Side-chain replacements in a minibinder against Nitrosomonas DarP

Target, the dual-action ribosomal maturation protein DarP: MQNNIKHDADQESPLSKTRRKRAMHALQDIGEQLVTLDLQQIAELDLPEILKDALFEAKRITKHEAHRRQLQYIGKLMRKIDVAPIQEKINSVRSTSIHHTAWLHLLERWRERLLADEATFTEFGQQYPNADLQRLRILVRNTIKEKLAGKPPKNFRALFQELRSIIPEKTPLN

Starting minibinder: DDDDDIYTEEDLQEMAADIIQLSSEIQELASEIIESKDGDEEDIFLLKLLIVAFESQVNFFLQAVKAYLESQ

Predicted complex (target, then binder):
């Protein structure tokens, strides 16, 4: 009676098809991010060779439709492995990138403020007590001179490098 | 100059909303599995994928907030 009808029809239900599509889409999204990693980052993941080969092929494909088909193939390969370490690696790379960009923006902001306002030196010295403020003052003065003279931005770039040497880049833990 | 833009307050708010949406999807799938009493390896696999995505987005959001504050 009712016990005999749970078979192929249940396996091909609309809910089962919807769940399979969601799973493949999620795997394809992870695969797309994985393709953006460089060769050394991929090597660190201990991936099966067939998956690594598929990733390298995806990097070479320039046509959008062929690239999409390759991502679908990569998604199918990833059904057979644990994707948690892959997601952790992707997250680590992304976190390093956003912290790196934030650090560079902070350096640019300090450089801009030092060039615009003398009071900034006092604030900077309070926040970074080990800074060579005299060297910073020289670099700021020389940057203003080179800008007024229409010269290449040698001291403008040197000021950034000095700030870079003073302000450490943060390393994300996760 | 670097190519990447930094995350804004609006970007962070959108990320938080995405996390909330993903948690709702996990709750809905879990409820469907429990109600149907027909959960199999495919259903558990999908639930695991959603949980991996959720954990990843939460961890990345924390890093994005830290980076935002660092850039101020």
């Amino acid at each position: 009676m009712q016990n005999n009808i749970k078979h192929d029809a249940d396996q091909e239900s609309p809910l089962s098809k919807t769940r399979r599509k969601r799973a493949m889409h999620a795997l394809q999204d992870i695969g797309e991010q994985l393709v953006t990693l460089d060769l050394q980052q991929i090597a660190e993941l201990d991936l099966p060779e067939i998956l690594k080969d598929a990733l390298f092929e995806a990097k070479r494909i320039t046509k959008h439709e062929a690239h999409r088909r390759q991502l679908q193939y990569i998604g199918k390969l990833m059904r057979k492995i644990d994707v948690a370490p892959i997601q952790e690696k992707i997250n680590s790379v992304r976190s390093t990138s956003i912290h790196h960009t934030a650090w560079l923006h902070l350096l640019e902001r300090w450089r801009e403020r030092l060039l615009a306002d003398e009071a900034t030196f006092t604030e900077f010295g309070q926040q970074y007590p080990n800074a060579d403020l005299q060297r910073l003052r020289i670099l700021v003065r020389n940057t203003i001179k080179e800008k007024l003279a229409g010269k290449p931005p040698k001291n403008f770039r040197a000021l950034f490098q000095e700030l870079r040497s003073i302000i450490p880049e943060k390393t994300p833990l996760n | 100059d670097d190519d990447d833009d930094i995350y804004t307050e609006e970007d962070l708010q959108e990320m938080a909303a995405d996390i909330i949406q993903l948690s709702s999807e996990i709750q809905e799938l879990a409820s469907e599995i429990i109600e149907s009493k027909d959960g199999d390896e495919e259903d558990i696999f999908l639930l695991k994928l959603l949980i991996v995505a959720f954990e990843s987005q939460v961890n990345f959001f924390l890093q994005a907030v830290k980076a935002y504050l660092e850039s101020q």

All structures here are models, and every effect on binding comes from a computed interface score rather than an experiment.

Mutant 1. I6V and E42R together gave a large predicted loss against the starting design. Binder Ile6, in the N-terminal loop, had rested against target Thr101 and His105, while binder Glu42, in helix 2, had formed a salt bridge with target Arg79 and touched Arg20. The mutant could not be placed reliably on the target. Putting a positive charge between two arginines was a plausible cause, although the shorter valine may have contributed.

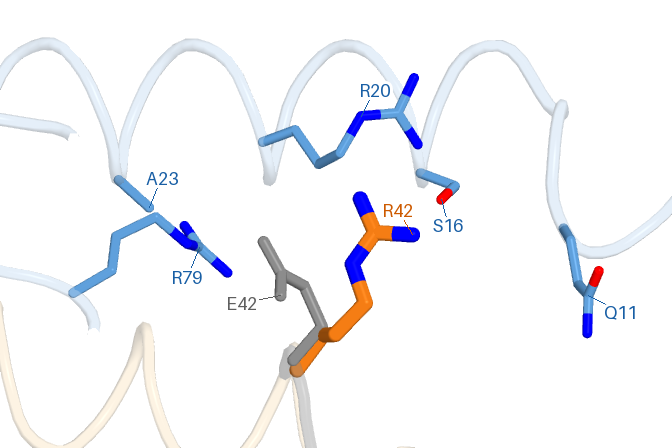
E42R laid onto the earlier design's pose near target Arg20 and Arg79, with the old side chain gray, the new one orange and target residues blue. These views use one predicted model apiece and draw its polar contacts as dashes; the text counts only contacts that most of the models share.

Mutant 2. K48M with A64S, both in helix 2, was far inferior by the score, and its binding mode was uncertain. Methionine could not reproduce the salt bridge from binder Lys48 to target Asp82. Serine added polarity where binder Ala64 had grazed the hydrophobic target Ile98. Either could have mattered, and the starting design remained the current lead.

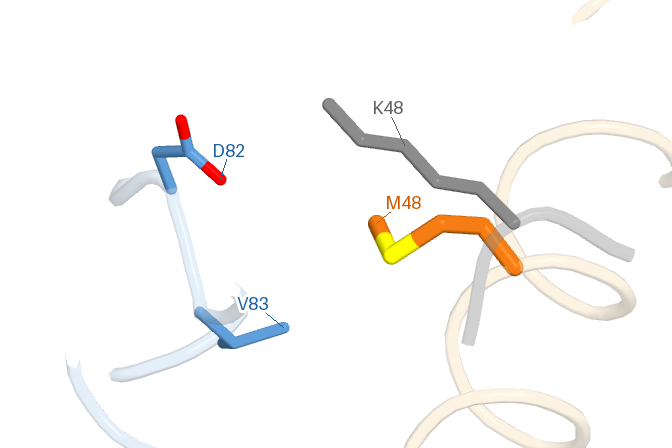
K48M beside target Asp82 and Val83.

Mutant 3. D5S and E70D produced a predicted gain. Binder position 5, in the loop, only brushed target Thr101 before and after. Near the end of helix 2, binder Glu70 had hydrogen-bonded to target His99 and touched Lys170; the shorter Asp70 gave up the hydrogen bond but formed a salt bridge with that lysine. Binder Gln63 also reached target Leu173, and binder Lys66 met target His99, although binder Ser71 lost a backbone hydrogen bond to target Arg109. A better fit against the target's C-terminal loop may explain the gain. Both replacements were carried forward in the new lead.

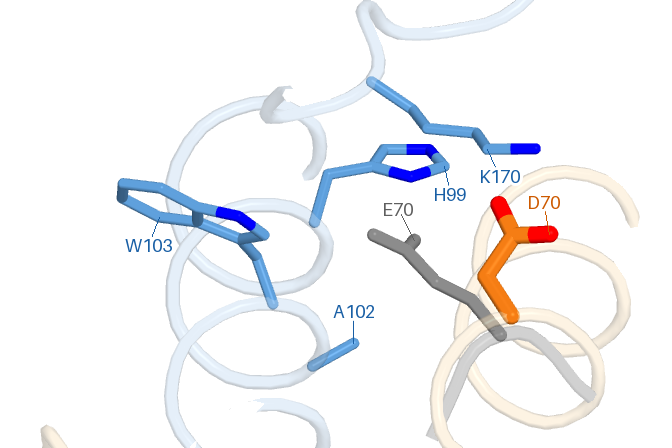
E70D with target His99, Ala102, Trp103 and Lys170.

Mutant 4. V52I plus L62T left the score essentially unchanged. In helix 2, binder Ile52 lay against target Ala84 and Gln87 just as valine had, suggesting room for an extra methyl group but little reward for it. Binder position 62 merely skimmed target Leu173 as either leucine or threonine. Neither replacement was kept.

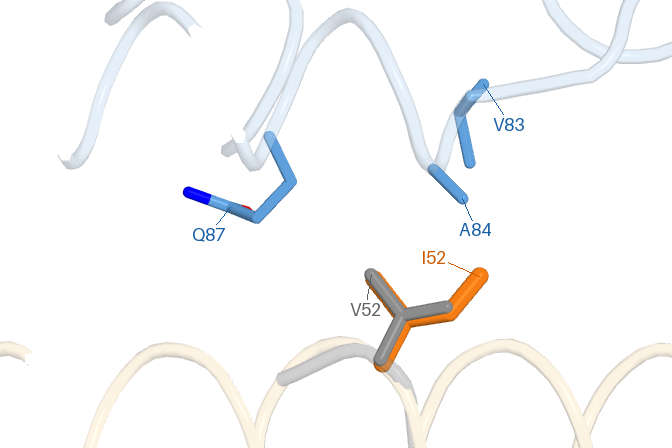
V52I next to target Val83, Ala84 and Gln87.

Mutant 5. The helix 2 pair Q63E and A67D was computed to be highly unfavorable. Binder Gln63 had hydrogen-bonded to target His99 and the backbone of Leu173, while binder Ala67 had nestled against target Ile98 and His99. No dependable complex emerged. Glutamate lacks glutamine's hydrogen-bond donor, and aspartate would bring charge against a hydrophobic side chain, so both were reasonable suspects.

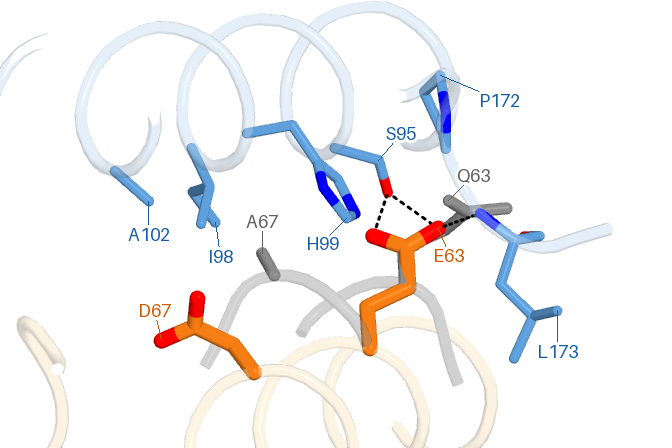
Q63E and A67D among target Ser95, Ile98, His99 and Leu173.

Mutant 6. With L29K and S56Q, the design was expected to be a much weaker binder, and its position on the target was unresolved. Binder Leu29, in helix 1, had leaned on target Arg19, which a lysine might repel. Binder Ser56, midway along helix 2, had hydrogen-bonded to target Gln87 and Asn91. Glutamine can also form such bonds but may have been too long for this close approach.

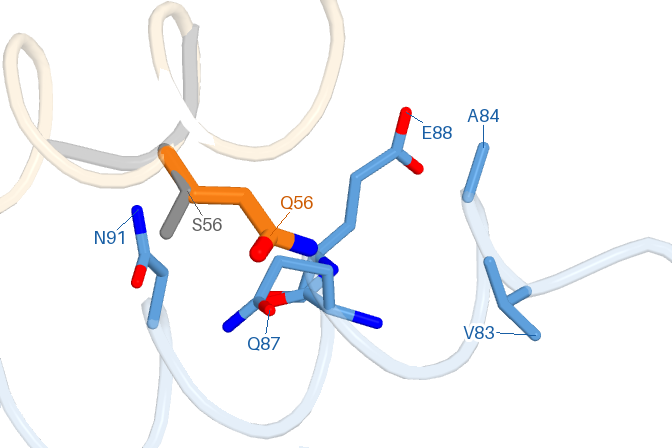
S56Q laid onto the earlier design's pose near target Gln87 and Asn91.

Mutant 7. A large predicted loss followed E42S and A67N, at opposite ends of helix 2. In the current lead, binder Glu42 formed salt bridges with target Arg20 and Arg79, which serine could not replace. Asparagine introduced a bigger, polar group where binder Ala67 met target Ile98 and His99. The mutant had no trustworthy placement, and both changes echoed earlier losses at these positions.

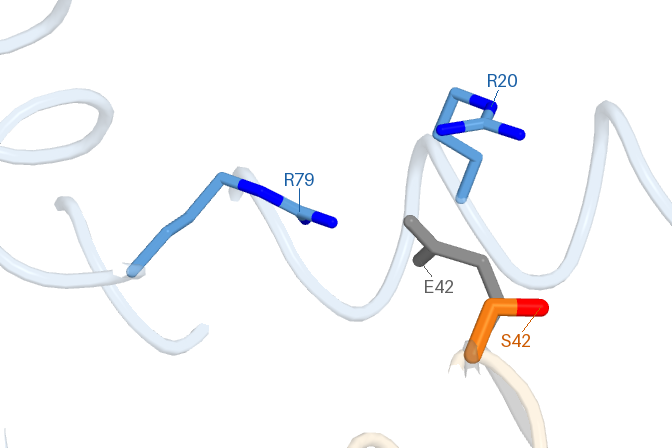
E42S laid onto the earlier design's pose beside target Arg20 and Arg79.

Mutant 8. S56A combined with F60Y was far inferior to the current lead by the score. Alanine removed the hydroxyl that binder Ser56 offered to target Gln87 and Asn91. One helical turn later, tyrosine added a hydroxyl to the binder Phe60 ring, which had lain across target Arg94 and Ile98. The predicted arrangement was too uncertain to separate the two effects.

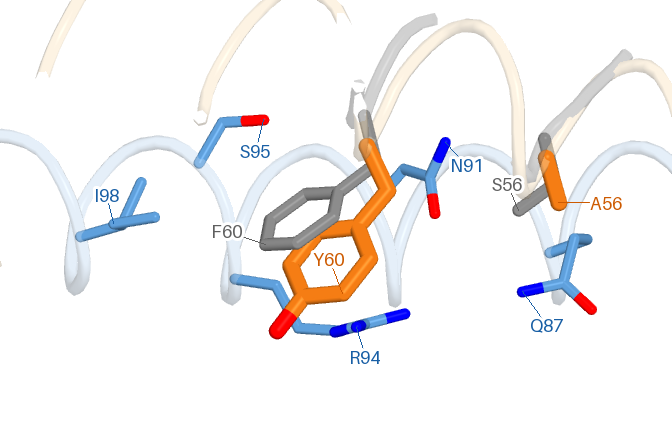
F60Y and S56A laid onto the earlier design's pose near target Gln87, Asn91, Arg94 and Ile98.

Mutant 9. F60Y, now paired with D70G, again brought a large predicted loss. Binder Tyr60 preserved the contacts with target Arg94 and Ile98, so these showed no obvious fault in it. Binder Gly70 gave up the salt bridge to target Lys170 and only grazed Leu106; glycine also tends to destabilize helices. Farther away, salt bridges from binder Glu25 to target Arg22 and from binder Glu42 to target Arg20 disappeared.

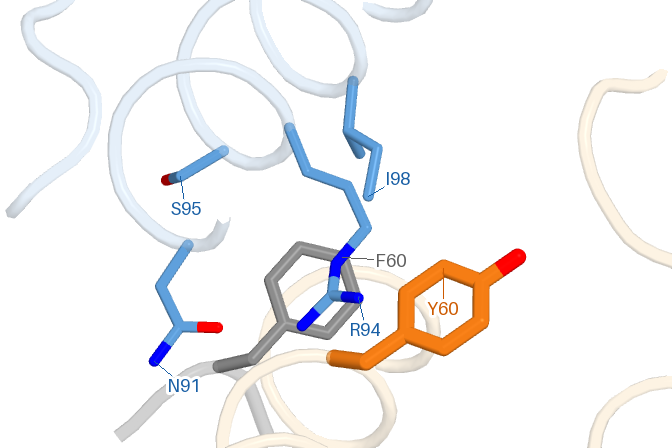
F60Y against target Arg94 and Ile98.

Mutant 10. D3E and A53Q were computed to be favorable. Binder Asp3, in the loop, had lightly touched target Thr101 and His105, whereas Glu3 made no lasting contact. In helix 2, binder Ala53 had not engaged the target, but the longer Gln53 reached target Ala26. Binder Phe45 also gained contact with target Ala23. Fuller coverage of this target helix was the likeliest explanation, and the mutant became the lead with both replacements.

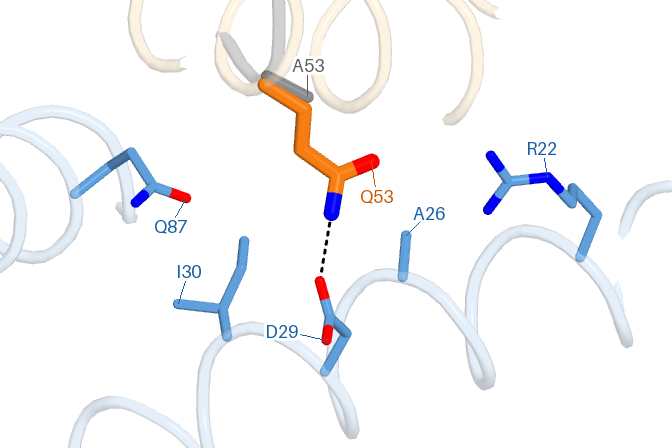
A53Q near target Arg22, Ala26 and Gln87.

Mutant 11. F60N and D70L made the design inferior by the score. Binder Asn60 hydrogen-bonded to target Arg94 but no longer covered Ile98. Binder Leu70 traded the salt bridge with target Lys170 for nonpolar contacts with Ala102, Trp103 and Leu106. Binder Ala67 also left target Ile98. The new interactions apparently did not make up for those surrendered.

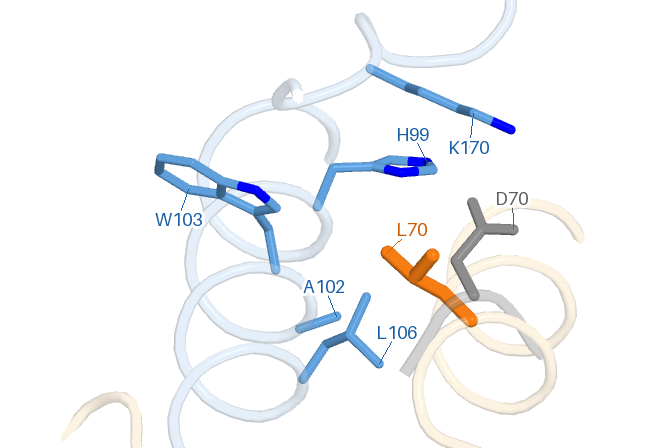
D70L among target Ala102, Trp103, Leu106 and Lys170.

Mutant 12. Q53R with A67D was expected to bind much more weakly. Binder Arg53 left target Ala26 for Gln87, perhaps repelled by the nearby target Arg22. Binder Asp67 lost alanine's contact with target Ile98 and only skimmed His99 and Lys170. The whole binder shifted: its Asp4 found a salt bridge with target Arg113, but its Ile6 left target Thr101 and His105, and its Glu25 parted from target Arg22.

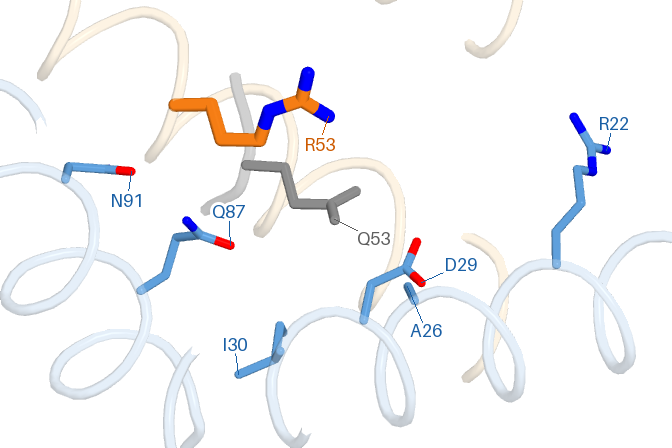
Q53R with target Arg22, Ala26 and Gln87.

Mutant 13. For F45N and S71V, both in helix 2, the predicted loss was large. The ring of binder Phe45 had spanned target Ala23, Leu27 and Arg79, whereas the small, polar asparagine held none of them. The neighboring salt bridge from binder Glu42 to target Arg79 also vanished. Binder Val71 kept serine's contact with target Ala102 and added His105 and a backbone hydrogen bond to Arg109. Loss of the aromatic ring therefore seemed the more likely cause.

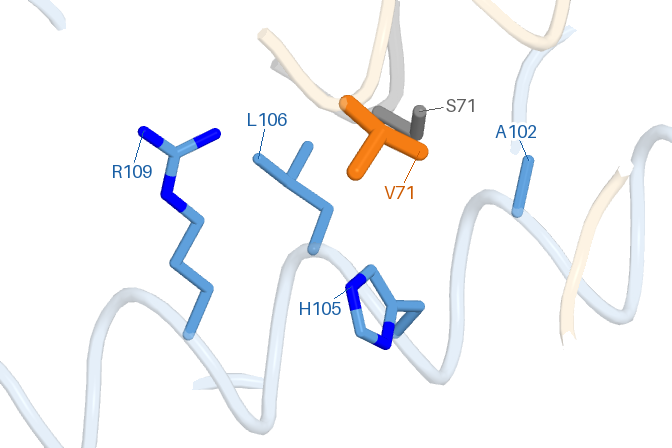
S71V beside target Ala102, His105 and Arg109.

Mutant 14. Y7M and Q53H were computed to be strongly unfavorable. In the loop, binder Met7 settled against target Ile98, which tyrosine had only brushed in the current lead. Binder His53 exchanged the contact with target Ala26 for a hydrogen bond to Gln87. Binder Phe45 lost target Ala23 and Leu27, and target Arg22 switched its salt bridge from binder Glu25 to Glu28. As with arginine, a residue 53 that turned toward target Gln87 may have loosened the hold on the opposite helix.

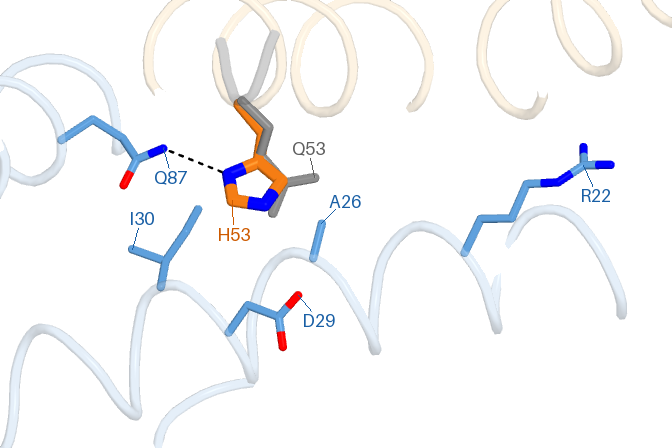
Q53H near target Arg22, Ala26 and Gln87.

Mutant 15. D43E plus F60S resulted in a predicted loss. Early in helix 2, binder Glu43 preserved aspartate's salt bridge with target Arg19. Binder Ser60, like asparagine before it, hydrogen-bonded to target Arg94 but abandoned Ile98. Binder Gln63 moved against that isoleucine, while binder Ala67 and Ser71 lost contacts. The repeated pattern suggested that a hydrogen bond was a poor substitute for the phenyl ring.

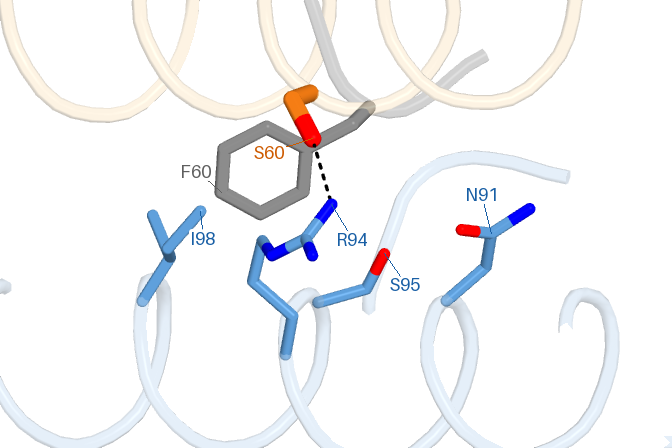
F60S with target Arg94 and Ile98.

Mutant 16. E42R and K66Y were far inferior by the score, with no credible binding mode. Arginine again reversed the charge of binder Glu42 beside target Arg20 and Arg79. Late in helix 2, a rigid tyrosine replaced the flexible binder Lys66 that had lain along target His99 and Leu173. Every removal of Glu42 had now accompanied a large predicted loss, though never as a lone change.

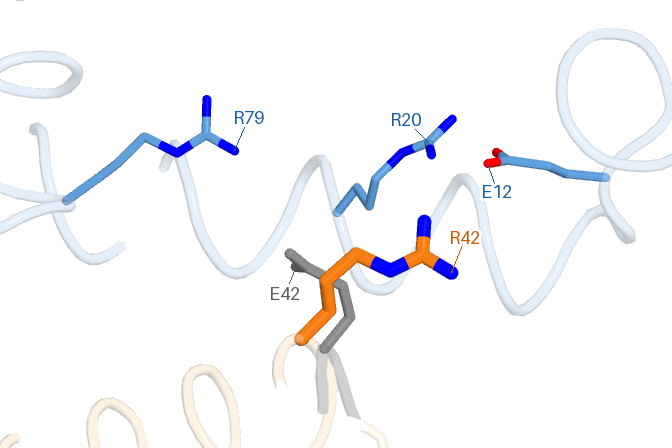
E42R near target Glu12, Arg20 and Arg79.

Mutant 17. With Q53E and L62K, the design was expected to be a stronger binder. Binder Glu53 exchanged the contact with target Ala26 for a salt bridge to Arg22, a sensible pairing on this basic surface. Binder Lys62 reached target Leu173, which leucine had not steadily engaged. Binder Asp4 gained a salt bridge with target Arg109 and binder Ile6 met target Ile98, while binder Ala67 and Ser71 lost contacts. The credit could not be divided, and both replacements were kept.

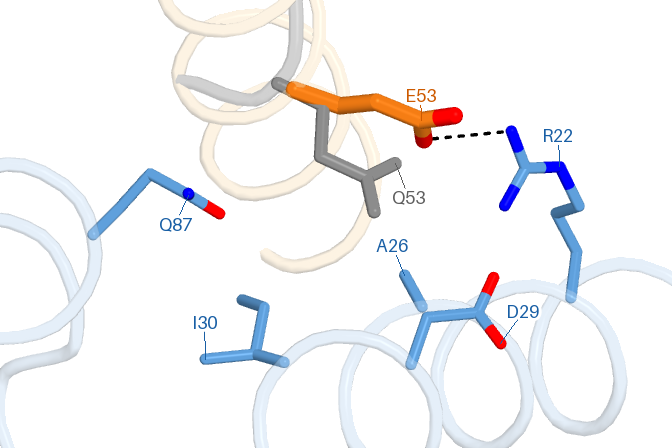
Q53E with target Arg22 and Ala26.

Mutant 17 was the best design overall. It carried D3E, D5S, A53E, L62K and E70D, had a confidently modelled interface, and was far superior to the starting design by the score.

Final minibinder: DDEDSIYTEEDLQEMAADIIQLSSEIQELASEIIESKDGDEEDIFLLKLLIVEFESQVNFFKQAVKAYLDSQ

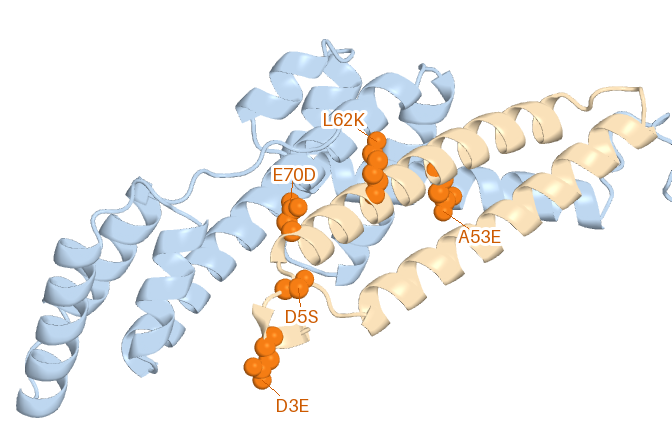
The final complex, with the target pale blue, the binder pale orange and the side chains that differ from the start as orange spheres.

The predictions favored a binder whose helix 2 carried most of the interface, with acidic side chains facing the target's arginines. Binder Glu32 and Asp43 paired with target Arg19, binder Glu25 and Glu53 with target Arg22, and binder Glu42 with target Arg79. At the far end, a short acid at binder position 70 was favored near target Lys170, although the final model showed contact there without a salt bridge.

Between these charges, the models favored nonpolar cover: binder Phe45, Leu46 and Leu49 over the target patch of Ala23, Ala26 and Leu27, valine or isoleucine at binder position 52, and binder Phe60 and Ile6 against target Ile98. Binder Ser56 supplied a compact hydroxyl for target Gln87, Asn91 and Arg94. Binder Gln63 provided an amide for target His99 and the Leu173 backbone, flanked by the long side chains of binder Lys62 and Lys66.

The predictions argued against removing the acid at binder positions 42 or 70, placing arginine or histidine at 53, swapping Phe45 or Phe60 for polar residues, altering Ser56, or putting larger polar groups at 67. Tyrosine at 60 also appeared only in poorer designs. Because every mutant carried two replacements, these preferences remained inferences, best supported where the same pattern recurred with different partners.